# Nanobody mutations against a VbhA domain protein

Target, an antitoxin VbhA domain-containing protein from Actinomycetes: MAVSGDPEWAECYPDLFAELTIEQKWSVHNTIASNEMAGWEPTRGNVADLIALTRGAITLEEFVRRGREGLAAKQTSCDDHGCGVHL

Starting nanobody (VHH): ELQLVESGGGLVQAGGSLTVSCAASGFTVSTAPMGWSRQAPGKERELVAAILSDDITGYADTVKGRFTISRDNAKNTLYLQMNSLKPEDTAMYYCAKFDSVFSLEFAYWGQGTQVTVSG

The two are predicted to dock like this:
Amino acid sequence: MAVSGDPEWAECYPDLFAELTIEQKWSVHNTIASNEMAGWEPTRGNVADLIALTRGAITLEEFVRRGREGLAAKQTSCDDHGCGVHL
Amino acid sequence: ELQLVESGGGLVQAGGSLTVSCAASGFTVSTAPMGWSRQAPGKERELVAAILSDDITGYADTVKGRFTISRDNAKNTLYLQMNSLKPEDTAMYYCAKFDSVFSLEFAYWGQGTQVTVSG
């Protein structure tokens, strides 16, 4: 009998979520869940960037810049695959 | 059709407060990441606040602690509360709708509302 308080995205990337409070883990999870891109899964890099913004480790400007760079990479190379969690 | 209509701009004294509003139609404000950008004369447009979900907001360092982004889903309206305004906050303020939380570069935006801070 195991009871998990962690959301599925935290279980997908436990290293990325390790320093977040439970409330922050759910905030990140709900944000991903509420804002899906049609036909695309978030990459590990996308999740890491959102966590960094949530923790205050990067500025909003840096978050936007990283998103721009990640989009360009998806259009020009193989995608960084997700862990299989679908919302 | 999608529309974003900004309002509430005006002239305000330095140190004052102002709330700008963005009435949305053609989509529900809670279904998309949204934000406020501003453009001063001769400057590039700058994203000053974003609401990625009800749980996660972000602010440019130049406005953090002074500006608050929010939305009212019943009125389908996005707000920017601006406190402790400075002359450097003078700009046209644009409401923006983004395609994705992970790509805040491409947006639809309205015609803007002018905020002028004197003093």

The site is mostly helical. Binder CDR2 lies against target Ser27, Val28, Thr31 and Leu50, and joins framework Leu47 in covering target Leu60. CDR3 reaches target Asn35, Phe63, Val64 and Arg68. Numbering is sequential along each chain, not by an antibody scheme, and residues belong to the binder unless labelled as target.

All structures and outcomes here are computed predictions, with no affinity measurements behind them.

## Step 1: L52Q/F102Q

L52Q/F102Q ranks lower than the starting design and is dropped. Position 52 trades target Phe63 for Thr31. Phe102 rests against target Pro42, Asn46 and Leu50, whereas Gln102 hydrogen bonds to target Asn46, Asp49 and the Phe63 backbone. The binder shifts and Ser53 loses its bond to target Thr31, so the new polar contacts apparently fail to compensate.

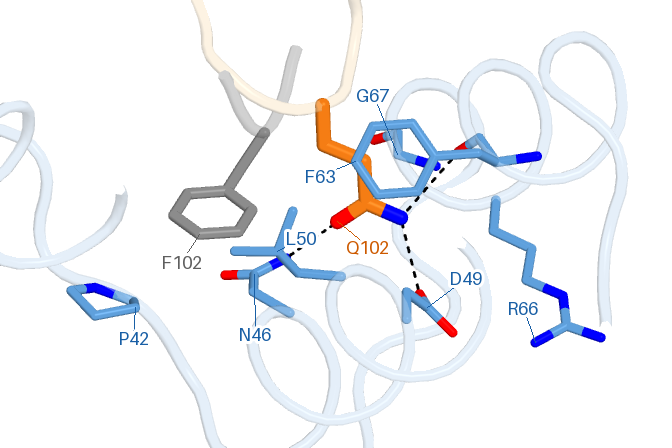
F102Q near target Pro42, Asn46, Asp49 and Phe63, with the old side chain gray, the new one orange and target residues blue. Only one of the repeated predictions is pictured each time, with dashes for its possible hydrogen bonds; the text goes by what most predictions agree on, which may be fewer bonds.

## Step 2: T31P/L52I/S53Y/D55K

T31P/L52I/S53Y/D55K is predicted to be very harmful and is discarded. Beforehand, Leu52 touches target Phe63, Ser53 bonds to target Thr31 and Asp55 meets target Ser27. The mutant cannot be placed reliably, so the cause is unclear.

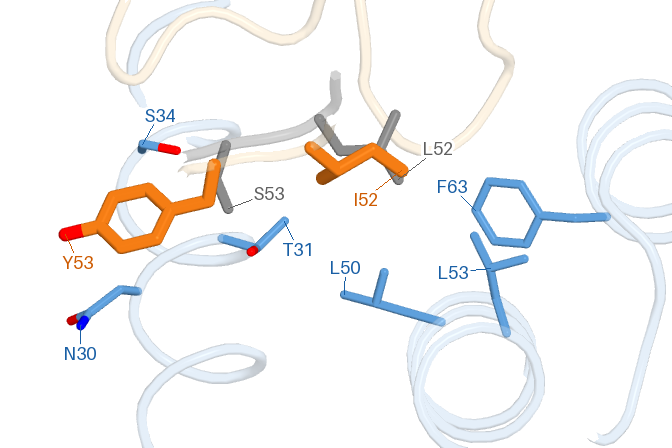
L52I and S53Y near target Thr31, Leu50 and Phe63.

## Step 3: T31N/S53G/G58V/F106Y

T31N/S53G/G58V/F106Y ranks about level with the start and is not kept. Val58 adds nonpolar contact with target Leu53 and Leu60, while Gly53 lacks the hydroxyl of Ser53 and loses the bond to target Thr31. Gains and losses may cancel. Positions 31 and 106 make little or no contact either way.

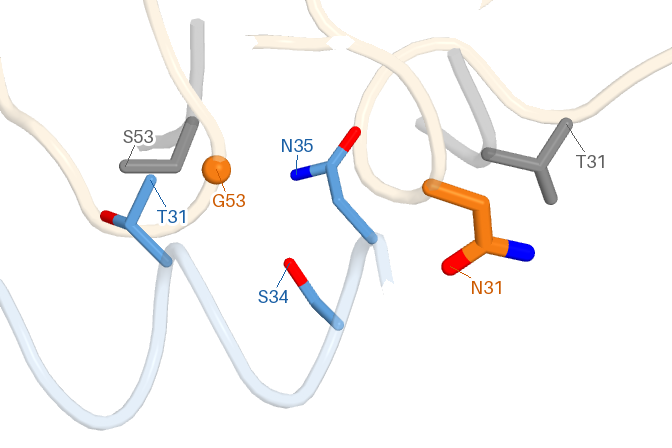
S53G and T31N beside target Thr31, Ser34 and Asn35.

## Step 4: A32Y/P33T

A32Y/P33T gives a much poorer predicted binder, and the start is retained. Pro33 only grazes target Asn35, and neither new residue makes steady contact. The harm may be indirect: Leu52 leaves target Phe63, and Glu46 comes near the like charge of target Glu61.

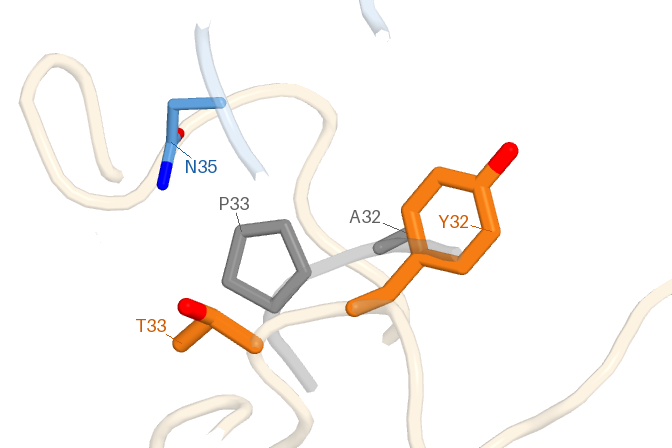
P33T and A32Y with target Asn35.

## Step 5: S53G/F102M

S53G/F102M is predicted to be harmless but no better, so it is not adopted. The hydrogen bonds from Ser53 to target Thr31 and from the Val101 backbone to target Asn35 disappear. Flexible, nonpolar Met102 keeps target Asn46 and exchanges target Pro42 and Leu50 for Trp40, Phe63 and Gly67, which may offset those losses.

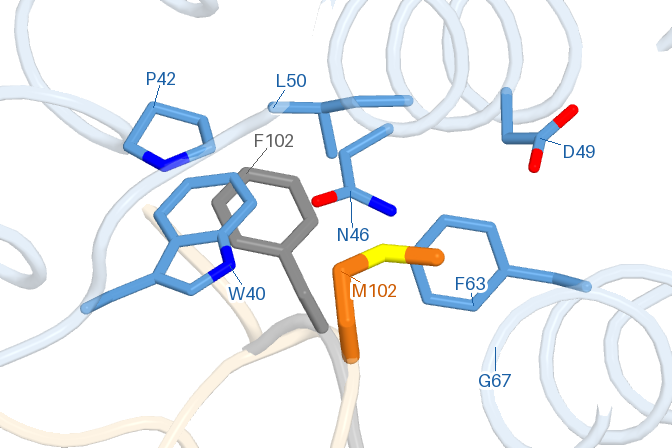
F102M among target Trp40, Asn46, Phe63 and Gly67.

## Step 6: S53E/D54Y

S53E/D54Y is predicted to improve binding and becomes the best design so far. Asp54 has no steady contact, but Tyr54 lies against target Ser27, Asn30 and Thr31 and makes a backbone hydrogen bond to that serine. Glu53 bonds to target Asn35 in place of Thr31, and Tyr59 gains a backbone-to-backbone bond with target Leu60. A broad ring plausibly suits this helix face of small side chains, though the two mutations are not separated.

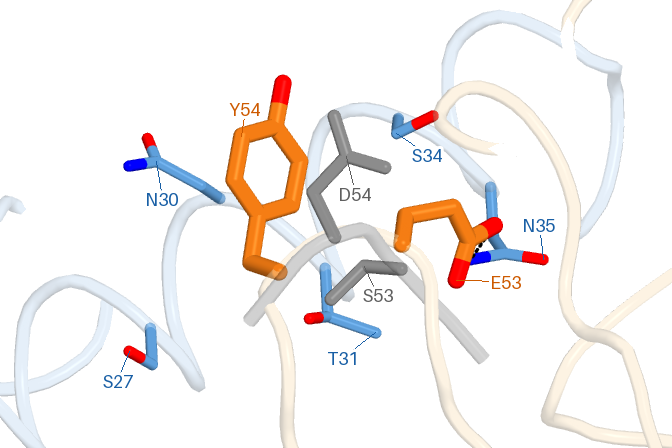
S53E and D54Y along target Ser27, Asn30, Thr31 and Asn35.

## Step 7: G58W/D99W

G58W/D99W is far inferior by the score and is dropped. Gly58 lightly touches target Leu53 and Leu60, as Asp99 does target Asn35 and Trp40. No reliable complex emerges for the mutant, perhaps because one or both positions lack room for an indole ring.

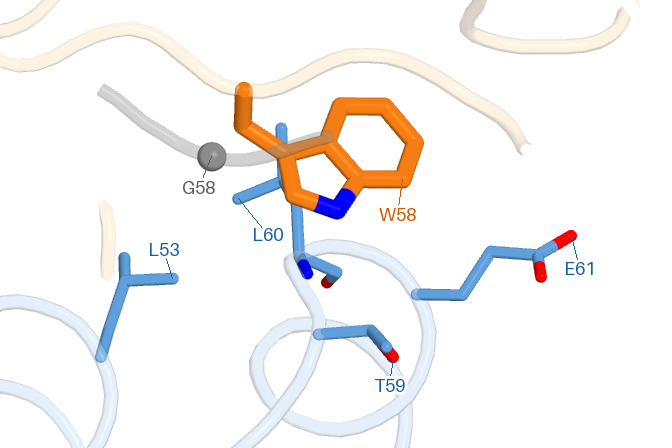
G58W near target Leu53, Thr59, Leu60 and Glu61.

## Step 8: E53N/D99T

With E53N/D99T, the design ranks lower and is set aside. Asn53 keeps the hydrogen bond to target Asn35, while Thr99 loses the aspartate's faint contacts. Ser100 also loses its bond to target Asn35, Val101 leaves target Phe63 and Ser103 leaves target Trp40, suggesting that CDR3 sits less well.

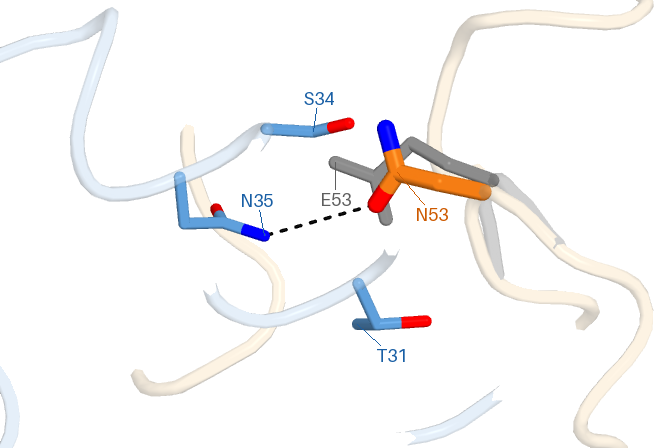
E53N beside target Thr31, Ser34 and Asn35.

## Step 9: I56Y/T57F

I56Y/T57F is predicted to impair binding severely and is rejected. Ile56 nestles among target Ser27, Val28, Leu50, Leu53 and Thr54, while Thr57 is peripheral. Tyrosine may be too large for that pocket, but the mutant has no dependable model to show it.

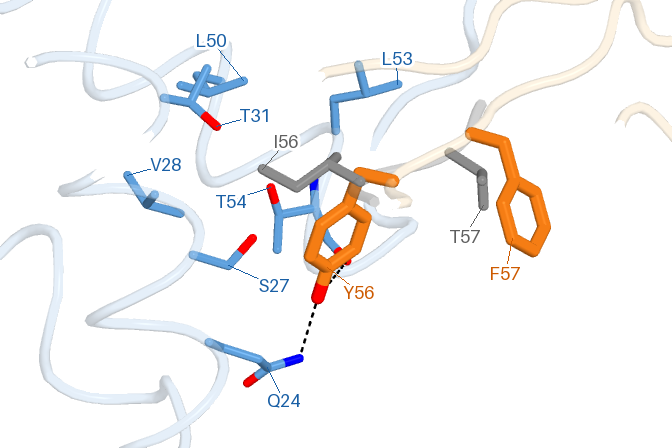
I56Y and T57F near target Val28, Leu50, Leu53 and Thr54.

## Step 10: E53N/Y54D

E53N/Y54D is a poorer predicted binder and is not kept. Restoring Asp54 removes the contacts with target Ser27, Asn30 and Thr31, and Asn53 here makes no bond to target Asn35. The backbone link from Tyr59 to target Leu60 also goes. This fits a useful role for Tyr54 without isolating it.

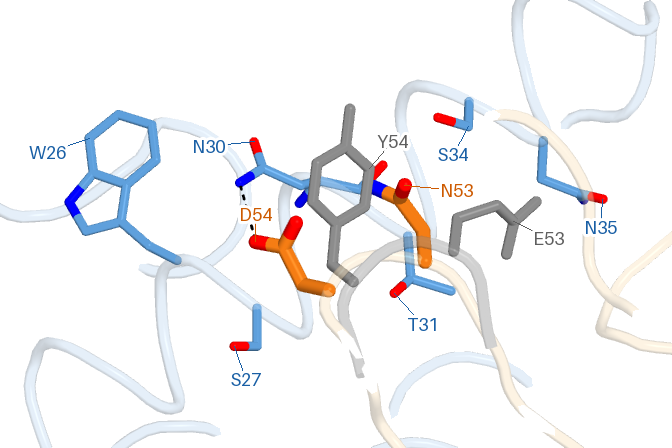
Y54D and E53N along target Ser27, Asn30, Thr31 and Asn35.

## Step 11: D55G/S100Y

D55G/S100Y ranks higher, and both mutations are carried forward. Ser100 bonds to target Asn35 and touches target Trp40; Tyr100 gives up the bond and lies against both, probably burying more surface. Phe102 moves from target Asn35 and Pro42 to Leu50 and Phe63. Position 55 has no steady contact before or after, so any effect of glycine is likely indirect.

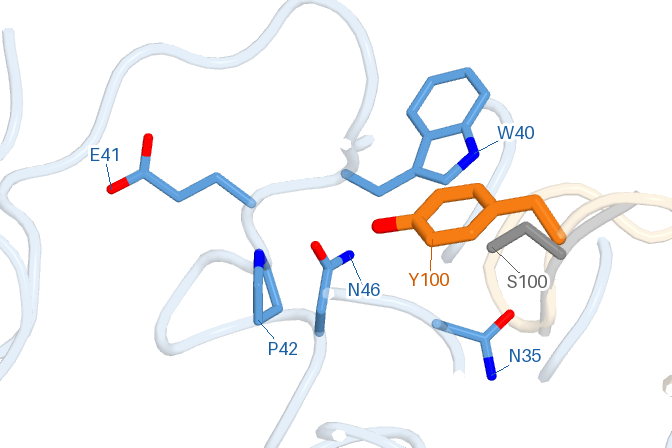
S100Y near target Asn35, Trp40 and Pro42.

## Step 12: Y54I/V101Q

Y54I/V101Q ranks far lower and is discarded. It replaces the ring on target Asn30 and Thr31 and puts a longer, polar side chain where Val101 meets target Thr31 and Asn35. Either could be responsible, as the mutant's placement is uncertain.

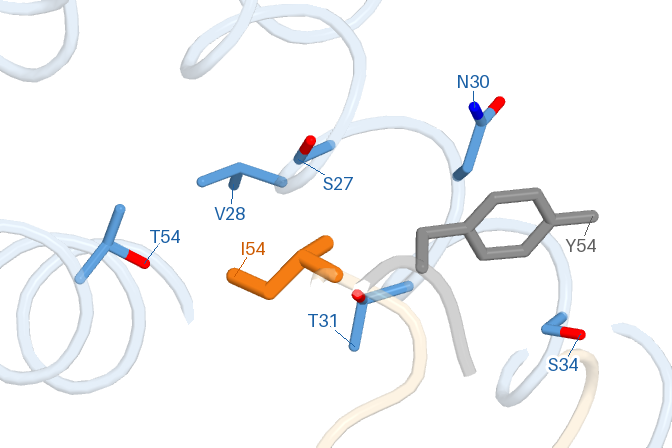
Y54I beside target Ser27, Asn30 and Thr31.

## Step 13: P33A/T57K/F102Q/S103N

P33A/T57K/F102Q/S103N is superior by the score and becomes the best design so far. The new residues' own contacts do not explain this: Ala33 has no steady ones, Lys57 and Asn103 only brush the surface, and Gln102 gives up target Asn46, Leu50 and Phe63 for a light touch on target Leu71. Elsewhere Leu47 gains target Val64, Ile56 gains target Thr31 and Asp61 gains target Thr59, although Glu53 loses its bond to target Asn35. F102Q also appears in the lower-ranked step 1, so its effect may depend on its partners.

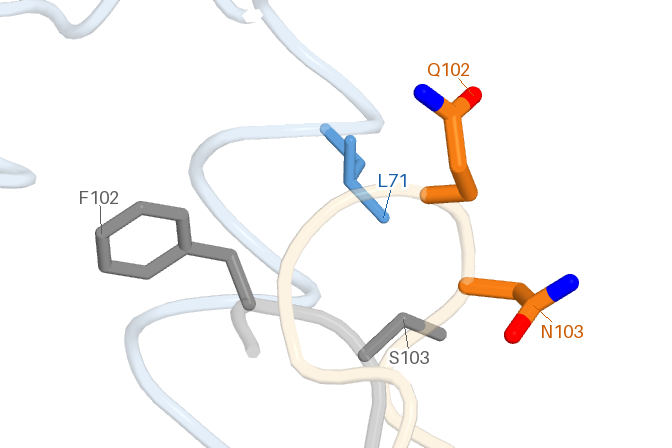
F102Q and S103N near target Leu71, with the old binder laid onto the new pose.

## Step 14: Y54E/V101P

Predicted binding is greatly impaired by Y54E/V101P, which is dropped. Glutamate puts a charge in place of the ring on target Asn30 and Thr31, and proline constrains the backbone where Val101 meets target Asn35 and Trp40. Both are plausible causes, but no trustworthy pose is found.

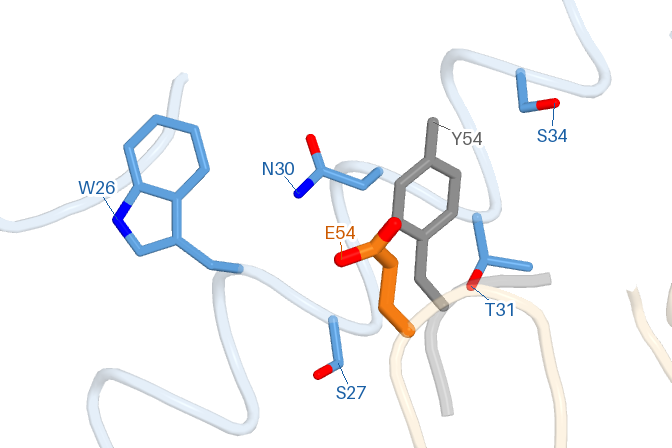
Y54E beside target Ser27, Asn30 and Thr31.

## Step 15: N103D/L104H

N103D/L104H leaves the ranking essentially unchanged and is not adopted. Like Leu104, His104 lies against target Gly67, Arg68 and Leu71 and makes a backbone hydrogen bond to the arginine, though it loses target Val64. Position 103 stays marginal. Keeping most of these contacts probably explains the tolerance.

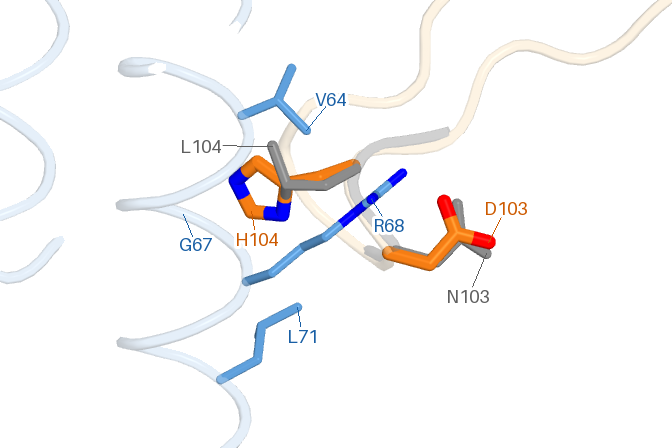
L104H and N103D along target Val64, Gly67, Arg68 and Leu71.

## Step 16: K57W/Y59D/F98S/V101M

K57W/Y59D/F98S/V101M is predicted to be very harmful and is rejected. Ser98 loses the phenylalanine's hold on target Phe63 and Val64, Met101 leaves target Asn35 and Trp40, and Asp59 lacks the backbone bond to target Leu60. In the shifted pose Trp57 reaches target Thr31 and Ser34, apparently too little to replace the lost hydrophobic contact.

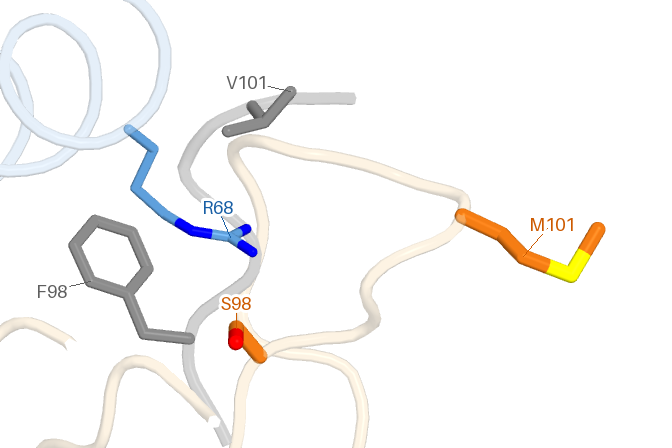
V101M and F98S with target Arg68, the old binder laid onto the new pose.

## Step 17: L52D/Y59K

A far poorer predicted binder results from L52D/Y59K, so neither is kept. Leu52 grazes target Leu50 and Leu53, whereas Asp52 bonds to target Thr31. Lys59 preserves the backbone link to target Leu60, but Lys64 loses its bond to target Gly56 and Phe98 leaves target Val64. Placing charges near the target's leucines may carry a desolvation cost.

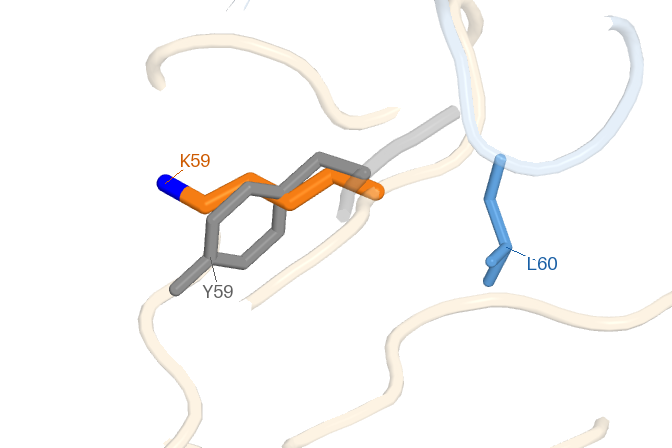
Y59K beside target Leu60.

## Step 18: E53Y/Y100L

E53Y/Y100L is far inferior by the score and is dropped. Tyr100 by now touches target Thr31 and Phe63 and hydrogen bonds to target Asn35. Leu100 contacts target Asn35, Trp40 and Phe63 without that bond, while Tyr53 forms one to the asparagine that Glu53 only brushes. Phe98 loses target Phe63 and Val64, and Leu47 loses target Val64, which may outweigh the gains.

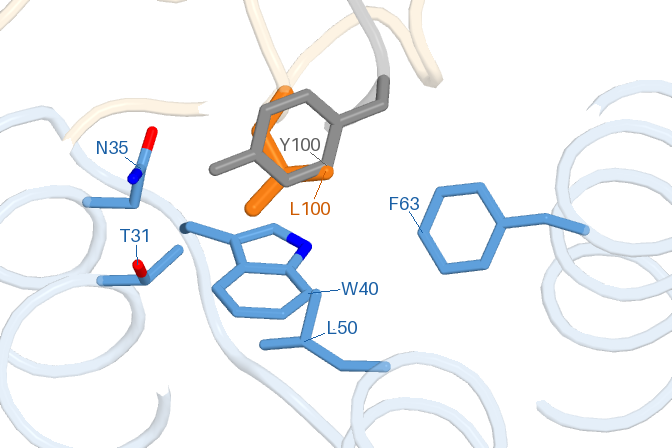
Y100L among target Thr31, Asn35, Trp40 and Phe63.

## The resulting design

The overall best comes from step 13 and ranks far higher than the start. It carries P33A/S53E/D54Y/D55G/T57K/S100Y/F102Q/S103N.

Final sequence: ELQLVESGGGLVQAGGSLTVSCAASGFTVSTAAMGWSRQAPGKERELVAAILEYGIKGYADTVKGRFTISRDNAKNTLYLQMNSLKPEDTAMYYCAKFDYVQNLEFAYWGQGTQVTVSG

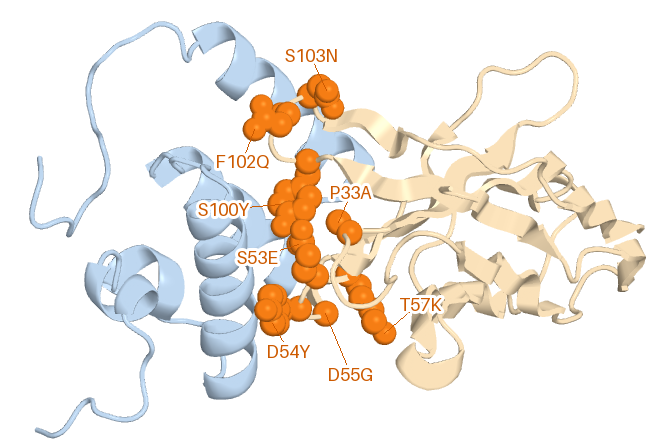
The whole final complex, with the target pale blue, the binder pale orange and side chains that differ from the start as orange spheres.

## What this target wants from a binder

The predictions favor nonpolar cover for the target's hydrophobic helix faces. In the confidently modelled final interface, Ile56 fits against target Val28, Thr31, Leu53 and Thr54, Leu47 and Ala50 cover target Leu60, and Phe98 covers target Phe63 and Val64. Leu104 spans target Val64 to Leu71, with histidine tolerated in its place.

At the more polar part of the site, they favor tyrosines: Tyr54 on target Asn30 and Thr31, and Tyr100 bonding to target Asn35, with compact Val101 beside target Trp40. Tyr59 and Lys64 add hydrogen bonds to the target backbone.

The changes to avoid are inferred from combined mutations: large rings at 53, 56 or 58, charges at 52 and 59, and replacement of Val101 or the aromatic residues at 54, 98 and 100. In these predictions, new hydrogen bonds seldom make up for disturbed hydrophobic packing.